# Nanobody variants against a VOC domain-containing protein

The target is a VOC domain-containing protein.

Target sequence: MKIACTHLWVHDQEVALKFWTEKVGMEVREDVSFPEEMGAFRWLTVGPPGQDDVSIVLMAVPGAPVMDESTREQVLDLTAKGFAGTVFLTTDDCQASYEQLSARGVEFTEPPNQMPYGIDSGFRDPSGNSVRLTQRTI

Starting nanobody (numbered sequentially, not by an antibody scheme): EVQLQASGGGLVQPGGSLRLSCAASGITVSDNYMSWYRQAPGKQREVVATINNDGKIKYQDSVEGRFTISRDMAKNTVYLQMNSLKPEDTAVYFCNALRPYFDAGLYWGQGTQVTVSS

All structures and effects described here are predicted by a model, and none has been checked by experiment.

## 1. Y33I/N52D/G105R

In the starting nanobody, Tyr33 (CDR1) and Asn52 (CDR2) both contact target Met38 and hydrogen-bond to its backbone, and Tyr33 also meets target Phe34. Gly105 (CDR3) only grazes target Trp43. Predicted binding is greatly reduced by Y33I/N52D/G105R, and the variant cannot be placed reliably. Disrupting both hydrogen bonds is a plausible cause, although the bulky new arginine may contribute.

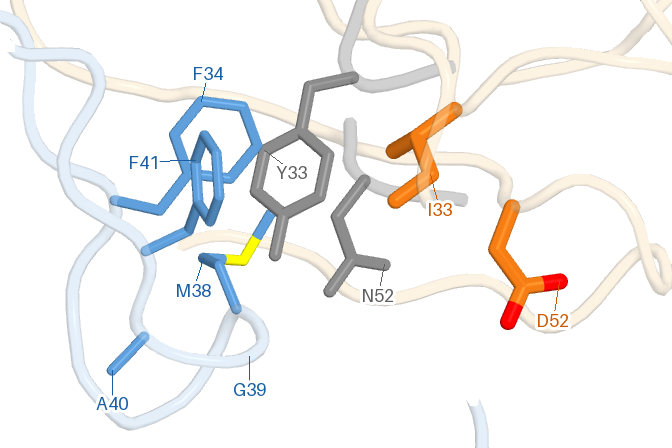
Y33I and N52D near target Phe34, Met38 and Phe41, with old side chains in gray, new ones in orange and target residues in blue. In every panel, a dashed line is a polar contact in that particular model; the text counts only contacts that most of the models share.

## 2. Y33V/K56Y/A104N

This variant replaces Tyr33, with its contacts to target Phe34 and Met38, along with Lys56 (CDR2), which brushes target Glu37 and Met38, and Ala104 (CDR3), which rests on target Trp43. The result is a large predicted loss, with no dependable binding geometry. Like isoleucine, valine lacks tyrosine's ring and hydroxyl, which may explain both results so far, though neither isolates position 33.

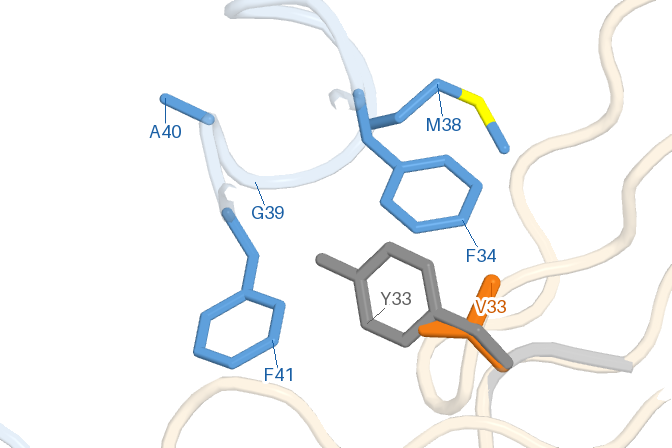
Y33V, overlaid on the baseline's pose, beside target Phe34, Met38 and Phe41.

## 3. P100N/L106V

Both mutations fall in CDR3, where Pro100 lies against target Phe41 and Leu106 against target Glu30 and Trp43. The pair is computed to be strongly unfavorable, and the new contacts are too uncertain to describe. Asparagine may loosen a loop that proline holds in shape, while the shorter valine may fall short of the tryptophan.

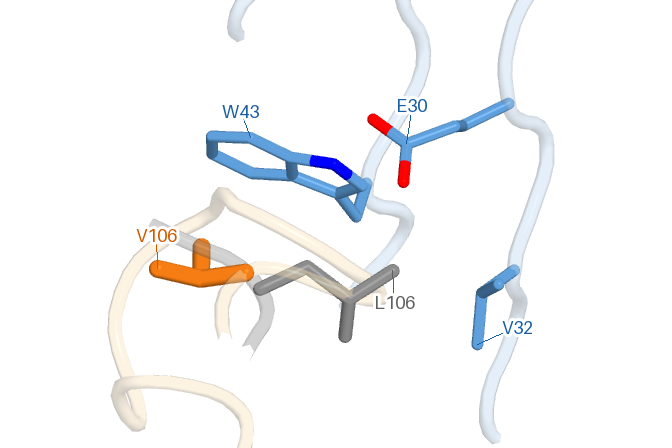
L106V, overlaid on the baseline's pose, with target Glu30, Val32 and Trp43.

## 4. T50R/Y101F

Thr50 (CDR2) contacts target Phe34 and Met38, while Tyr101 (CDR3) contacts target Phe41, Pro62 and Val66. With T50R/Y101F, the modelled interface deteriorates sharply and no clear orientation emerges. A long, charged arginine facing nonpolar side chains seems the likelier problem, but the loss of the tyrosine hydroxyl cannot be excluded.

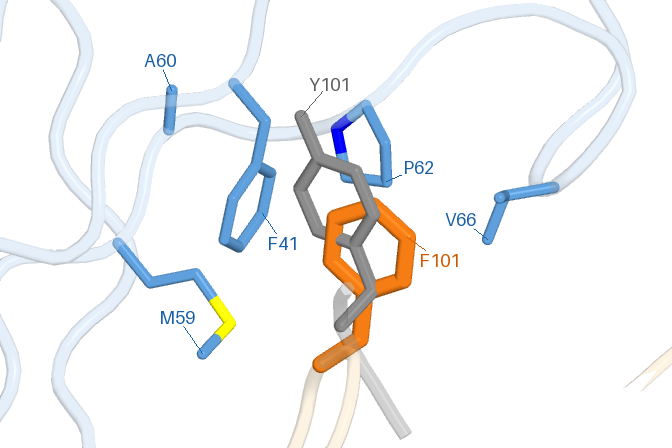
Y101F among target Phe41, Met59, Pro62 and Val66.

## 5. Y101K/L106R

Positively charged residues replace Tyr101, which touches target Phe41, Pro62 and Val66, and Leu106, which touches target Glu30 and Trp43. The variant is predicted to bind far more weakly, and its placement is unresolved. Arginine could in principle pair with target Glu30, but the surrounding surface is mostly hydrophobic and probably offers little compensation for burying charges.

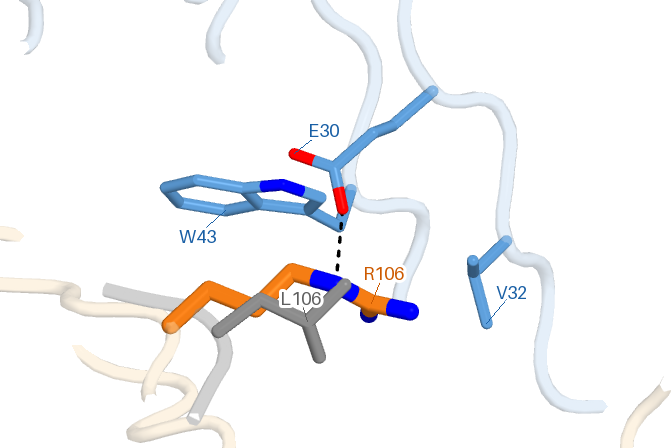
L106R next to target Glu30, Val32 and Trp43.

## 6. Y33F/L98F

Y33F removes the hydroxyl from the tyrosine that hydrogen-bonds to the backbone of target Met38. L98F enlarges a CDR3 leucine nestled among target Phe34, Phe41 and Trp43. Predicted binding is reduced, with no trustworthy arrangement of the complex. A missing hydrogen bond, crowding among the aromatic rings, or both could be responsible.

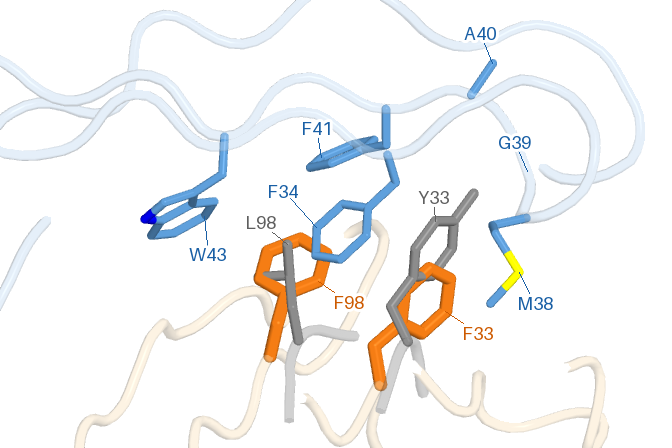
Y33F and L98F with target Phe34, Met38, Phe41 and Trp43.

## 7. T50M/I51L/F102Y

In CDR2, Thr50 sits against target Phe34 and Met38, and Ile51 hardly reaches that methionine. Phe102 (CDR3) leans on target Val66. T50M/I51L/F102Y is computed to be favorable and becomes the baseline.

Met50 contacts target Phe34 and Pro35, Leu51 stays peripheral, and Tyr102 keeps the contact with target Val66. Elsewhere, Tyr33 leaves target Met38 and hydrogen-bonds to the backbone of target Gly39, while Asn52 gains target Phe34 and Leu106 gains target Val32. Flexible, uncharged methionine plausibly suits this nonpolar patch better than threonine or arginine, though the three mutations cannot be credited separately.

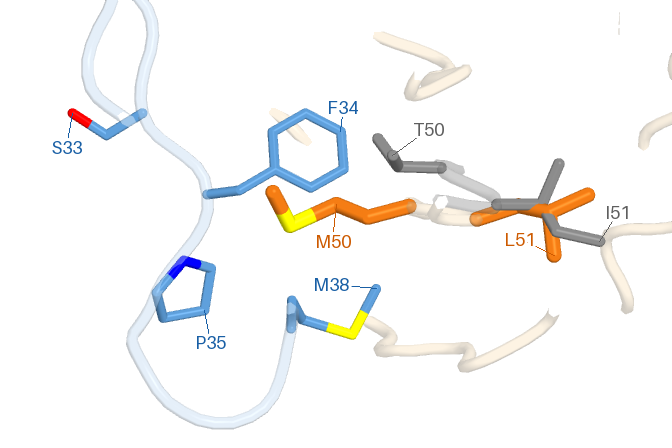
T50M and I51L beside target Ser33, Phe34, Pro35 and Met38.

## 8. L98F/L106N

In the new baseline, Leu98 touches target Phe34, Phe41 and Trp43, and Leu106 touches target Glu30, Val32 and Trp43. Replacing both gives a large predicted loss, and the model settles on no convincing complex. One leucine becomes bulkier and the other polar, and either change could spoil the fit around the target tryptophan.

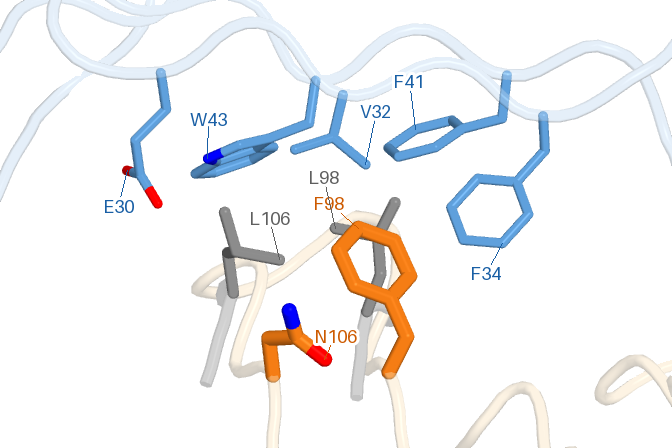
L98F and L106N facing target Glu30, Val32, Phe34, Phe41 and Trp43.

## 9. L98F/Y102F/L106A

The two leucines that share target Trp43 now become phenylalanine and alanine, and Tyr102, on target Val66, reverts to phenylalanine. The modelled interface deteriorates severely, leaving no contacts that can be assigned with confidence. Alanine probably gives up much of the nonpolar contact of Leu106, but the recurring L98F is also a suspect.

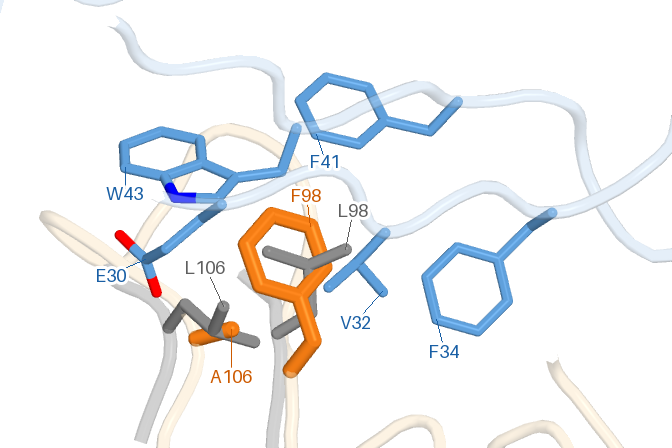
L98F and L106A near target Glu30, Val32, Phe34, Phe41 and Trp43.

## 10. L98F/Y102F

This variant keeps Leu106 and changes only Leu98, among the target's three aromatic residues, and Tyr102, on target Val66. Predicted binding is greatly reduced, and the docking is again uncertain. The loss therefore needs no change at position 106. Since the starting design forms an interface with Phe102, and every variant carrying L98F fares poorly, an oversized ring at position 98 is the likeliest explanation.

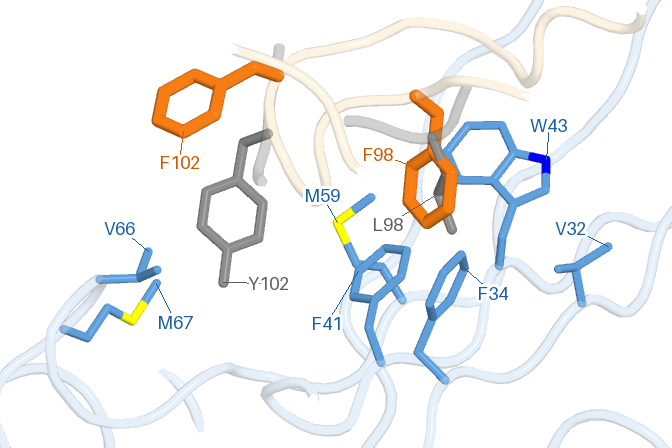
L98F and Y102F with target Phe34, Phe41, Trp43 and Val66.

## 11. D54E/A104P

Asp54 (CDR2) makes no consistent contact with the target, while Ala104 touches target Trp43. The D54E/A104P variant is predicted to bind more tightly, and both mutations are carried forward.

Glu54 still has no stable partner, whereas Pro104 spans target Phe41, Trp43 and Met59. Nearby, Tyr101 gains contact with target Pro65, and Tyr102 hydrogen-bonds to that residue's backbone. Proline may both add nonpolar surface and hold CDR3 in a suitable shape, although its effect is not isolated from that of D54E.

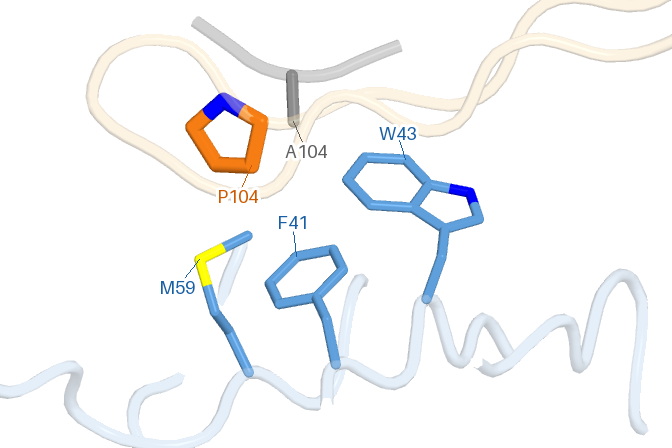
A104P against target Phe41, Trp43 and Met59.

## 12. S35D

Ser35 (CDR1) makes only marginal contact with target Phe34. On its own, S35D is computed to be strongly unfavorable. Asp35 now presses against that ring, but Tyr33 loses its packing against target Gly39, Tyr101 loses target Pro65, and Pro104 loses target Phe41. Burying a carboxylate beside a phenyl ring is probably costly and may shift the whole nanobody, so a new contact is not necessarily a useful one.

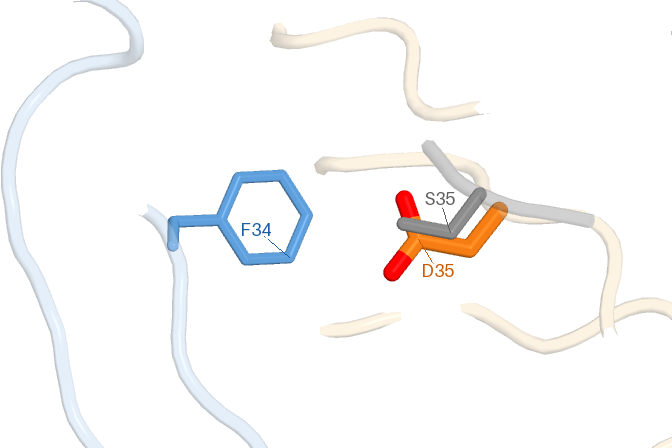
S35D beside target Phe34.

## 13. R99L

Arg99 (CDR3) just skims target Phe41. Changing it to leucine yields a predicted gain, and this variant becomes the baseline. Leu99 is equally peripheral, and the only added contact is between neighboring Leu98 and target Ser33. The contacts do little to explain the result; removing the charge may subtly alter how the loop sits.

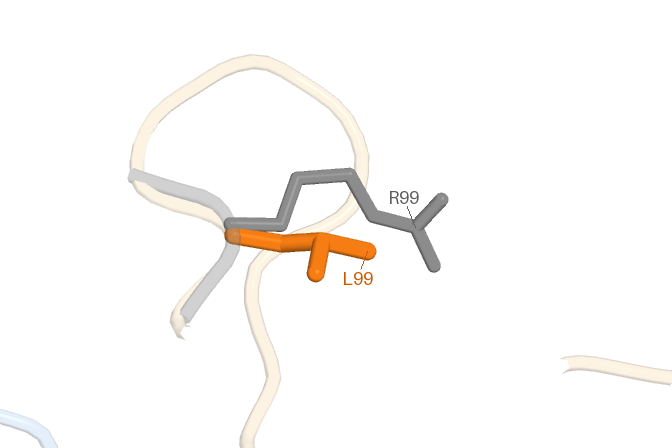
R99L in the nanobody, with no target residue close enough to draw.

## 14. K58Y/N96W

Lys58 (CDR2) forms a salt bridge with target Glu37 and lies along target Met38, while Asn96 (CDR3) lightly touches target Val32. With K58Y/N96W, the nanobody is predicted to bind far more weakly and has no well-defined position on the target. Tyrosine cannot supply the salt bridge, and tryptophan may be too large for position 96.

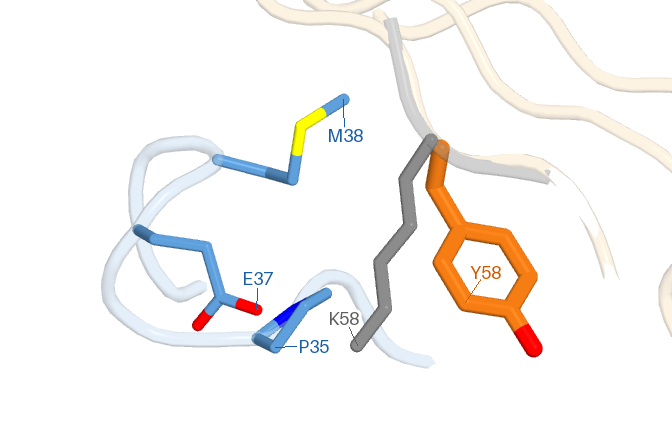
K58Y, overlaid on the baseline's pose, with target Pro35, Glu37 and Met38.

## 15. I57G/K58R

Ile57 (CDR2), at the fringe of target Met38, becomes glycine, and Lys58, the partner of target Glu37, becomes arginine. The predicted loss is large, and the bound geometry is unreliable. Keeping a positive charge is thus not enough in this combination. Glycine may destabilize the local backbone, or arginine's broader tip may fit less well than lysine's.

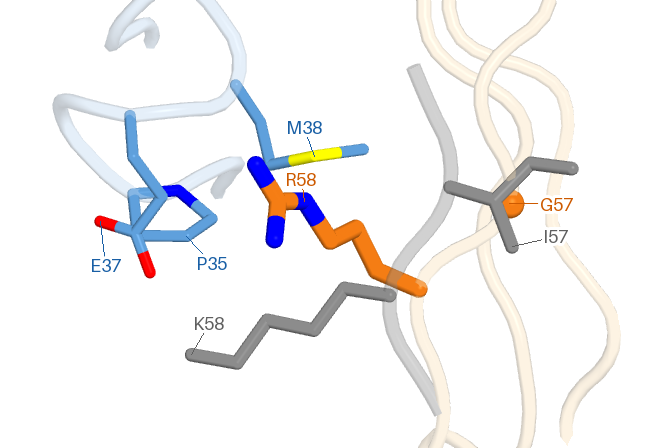
I57G and K58R, overlaid on the baseline's pose, near target Pro35, Glu37 and Met38.

## 16. P104L/G105M

Pro104 contacts target Phe41, Trp43 and Met59, and Gly105 scarcely reaches the tryptophan. The modelled interface deteriorates sharply with P104L/G105M.

Leu104 keeps target Phe41 and Met59, Met105 takes over target Trp43, and nanobody Trp108 gains a hydrogen bond to target Glu30. However, Tyr102 loses both its hydrogen bond to target Pro65 and its contact with target Val66. The proline-glycine pair probably supports a loop shape that positions Tyr102, and the new contacts do not appear to compensate.

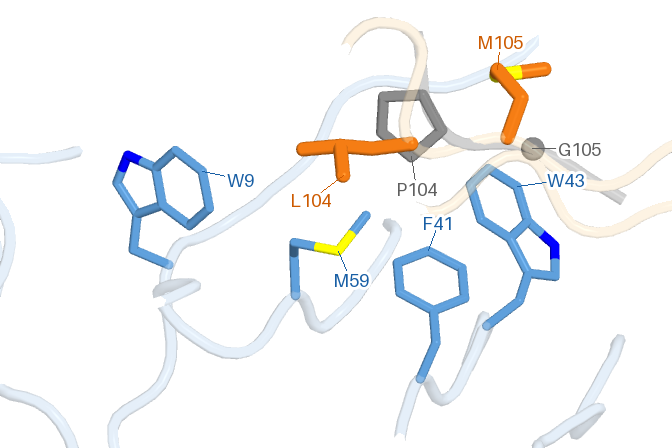
P104L and G105M among target Trp9, Phe41, Trp43 and Met59.

## Best design

The best design is variant 13, which carries T50M/I51L/D54E/R99L/F102Y/A104P. Its predicted binding is greatly improved over the start, and its interface is modelled with confidence.

Final sequence: EVQLQASGGGLVQPGGSLRLSCAASGITVSDNYMSWYRQAPGKQREVVAMLNNEGKIKYQDSVEGRFTISRDMAKNTVYLQMNSLKPEDTAVYFCNALLPYYDPGLYWGQGTQVTVSS

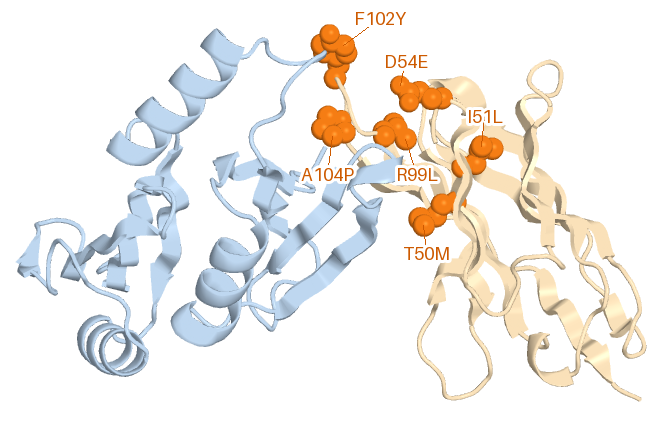
The final complex, with the target in pale blue, the nanobody in pale orange and side chains that differ from the start as orange spheres.

## What the predictions favor

The predictions favor compact, nonpolar CDR3 side chains around target Phe41 and Trp43, supplied by Leu98, Pro100, Pro104 and Leu106. The aromatic Tyr101 and Tyr102 extend the interface to target Pro65 and Val66, with Tyr102 adding a hydrogen bond to the target backbone. Leucine is preferred to arginine at position 99, despite little direct contact.

The target stretch from Phe34 to Gly39 calls for both nonpolar cover and well-placed polar groups. Nanobody Met50 covers target Phe34 and Pro35, Tyr33 and Asn52 hydrogen-bond to the backbone of target Gly39 and Met38 respectively, and Lys58 pairs with target Glu37. Lys56 and Lys58 also rest against target Met38.

The clearest thing to avoid is aspartate at nanobody position 35. Combined mutations also argue, less directly, against phenylalanine at 98, positive charges at 50, 101 and 106, smaller or polar residues at 106, and replacing Tyr33, Lys58 or the Pro104-Gly105 pair.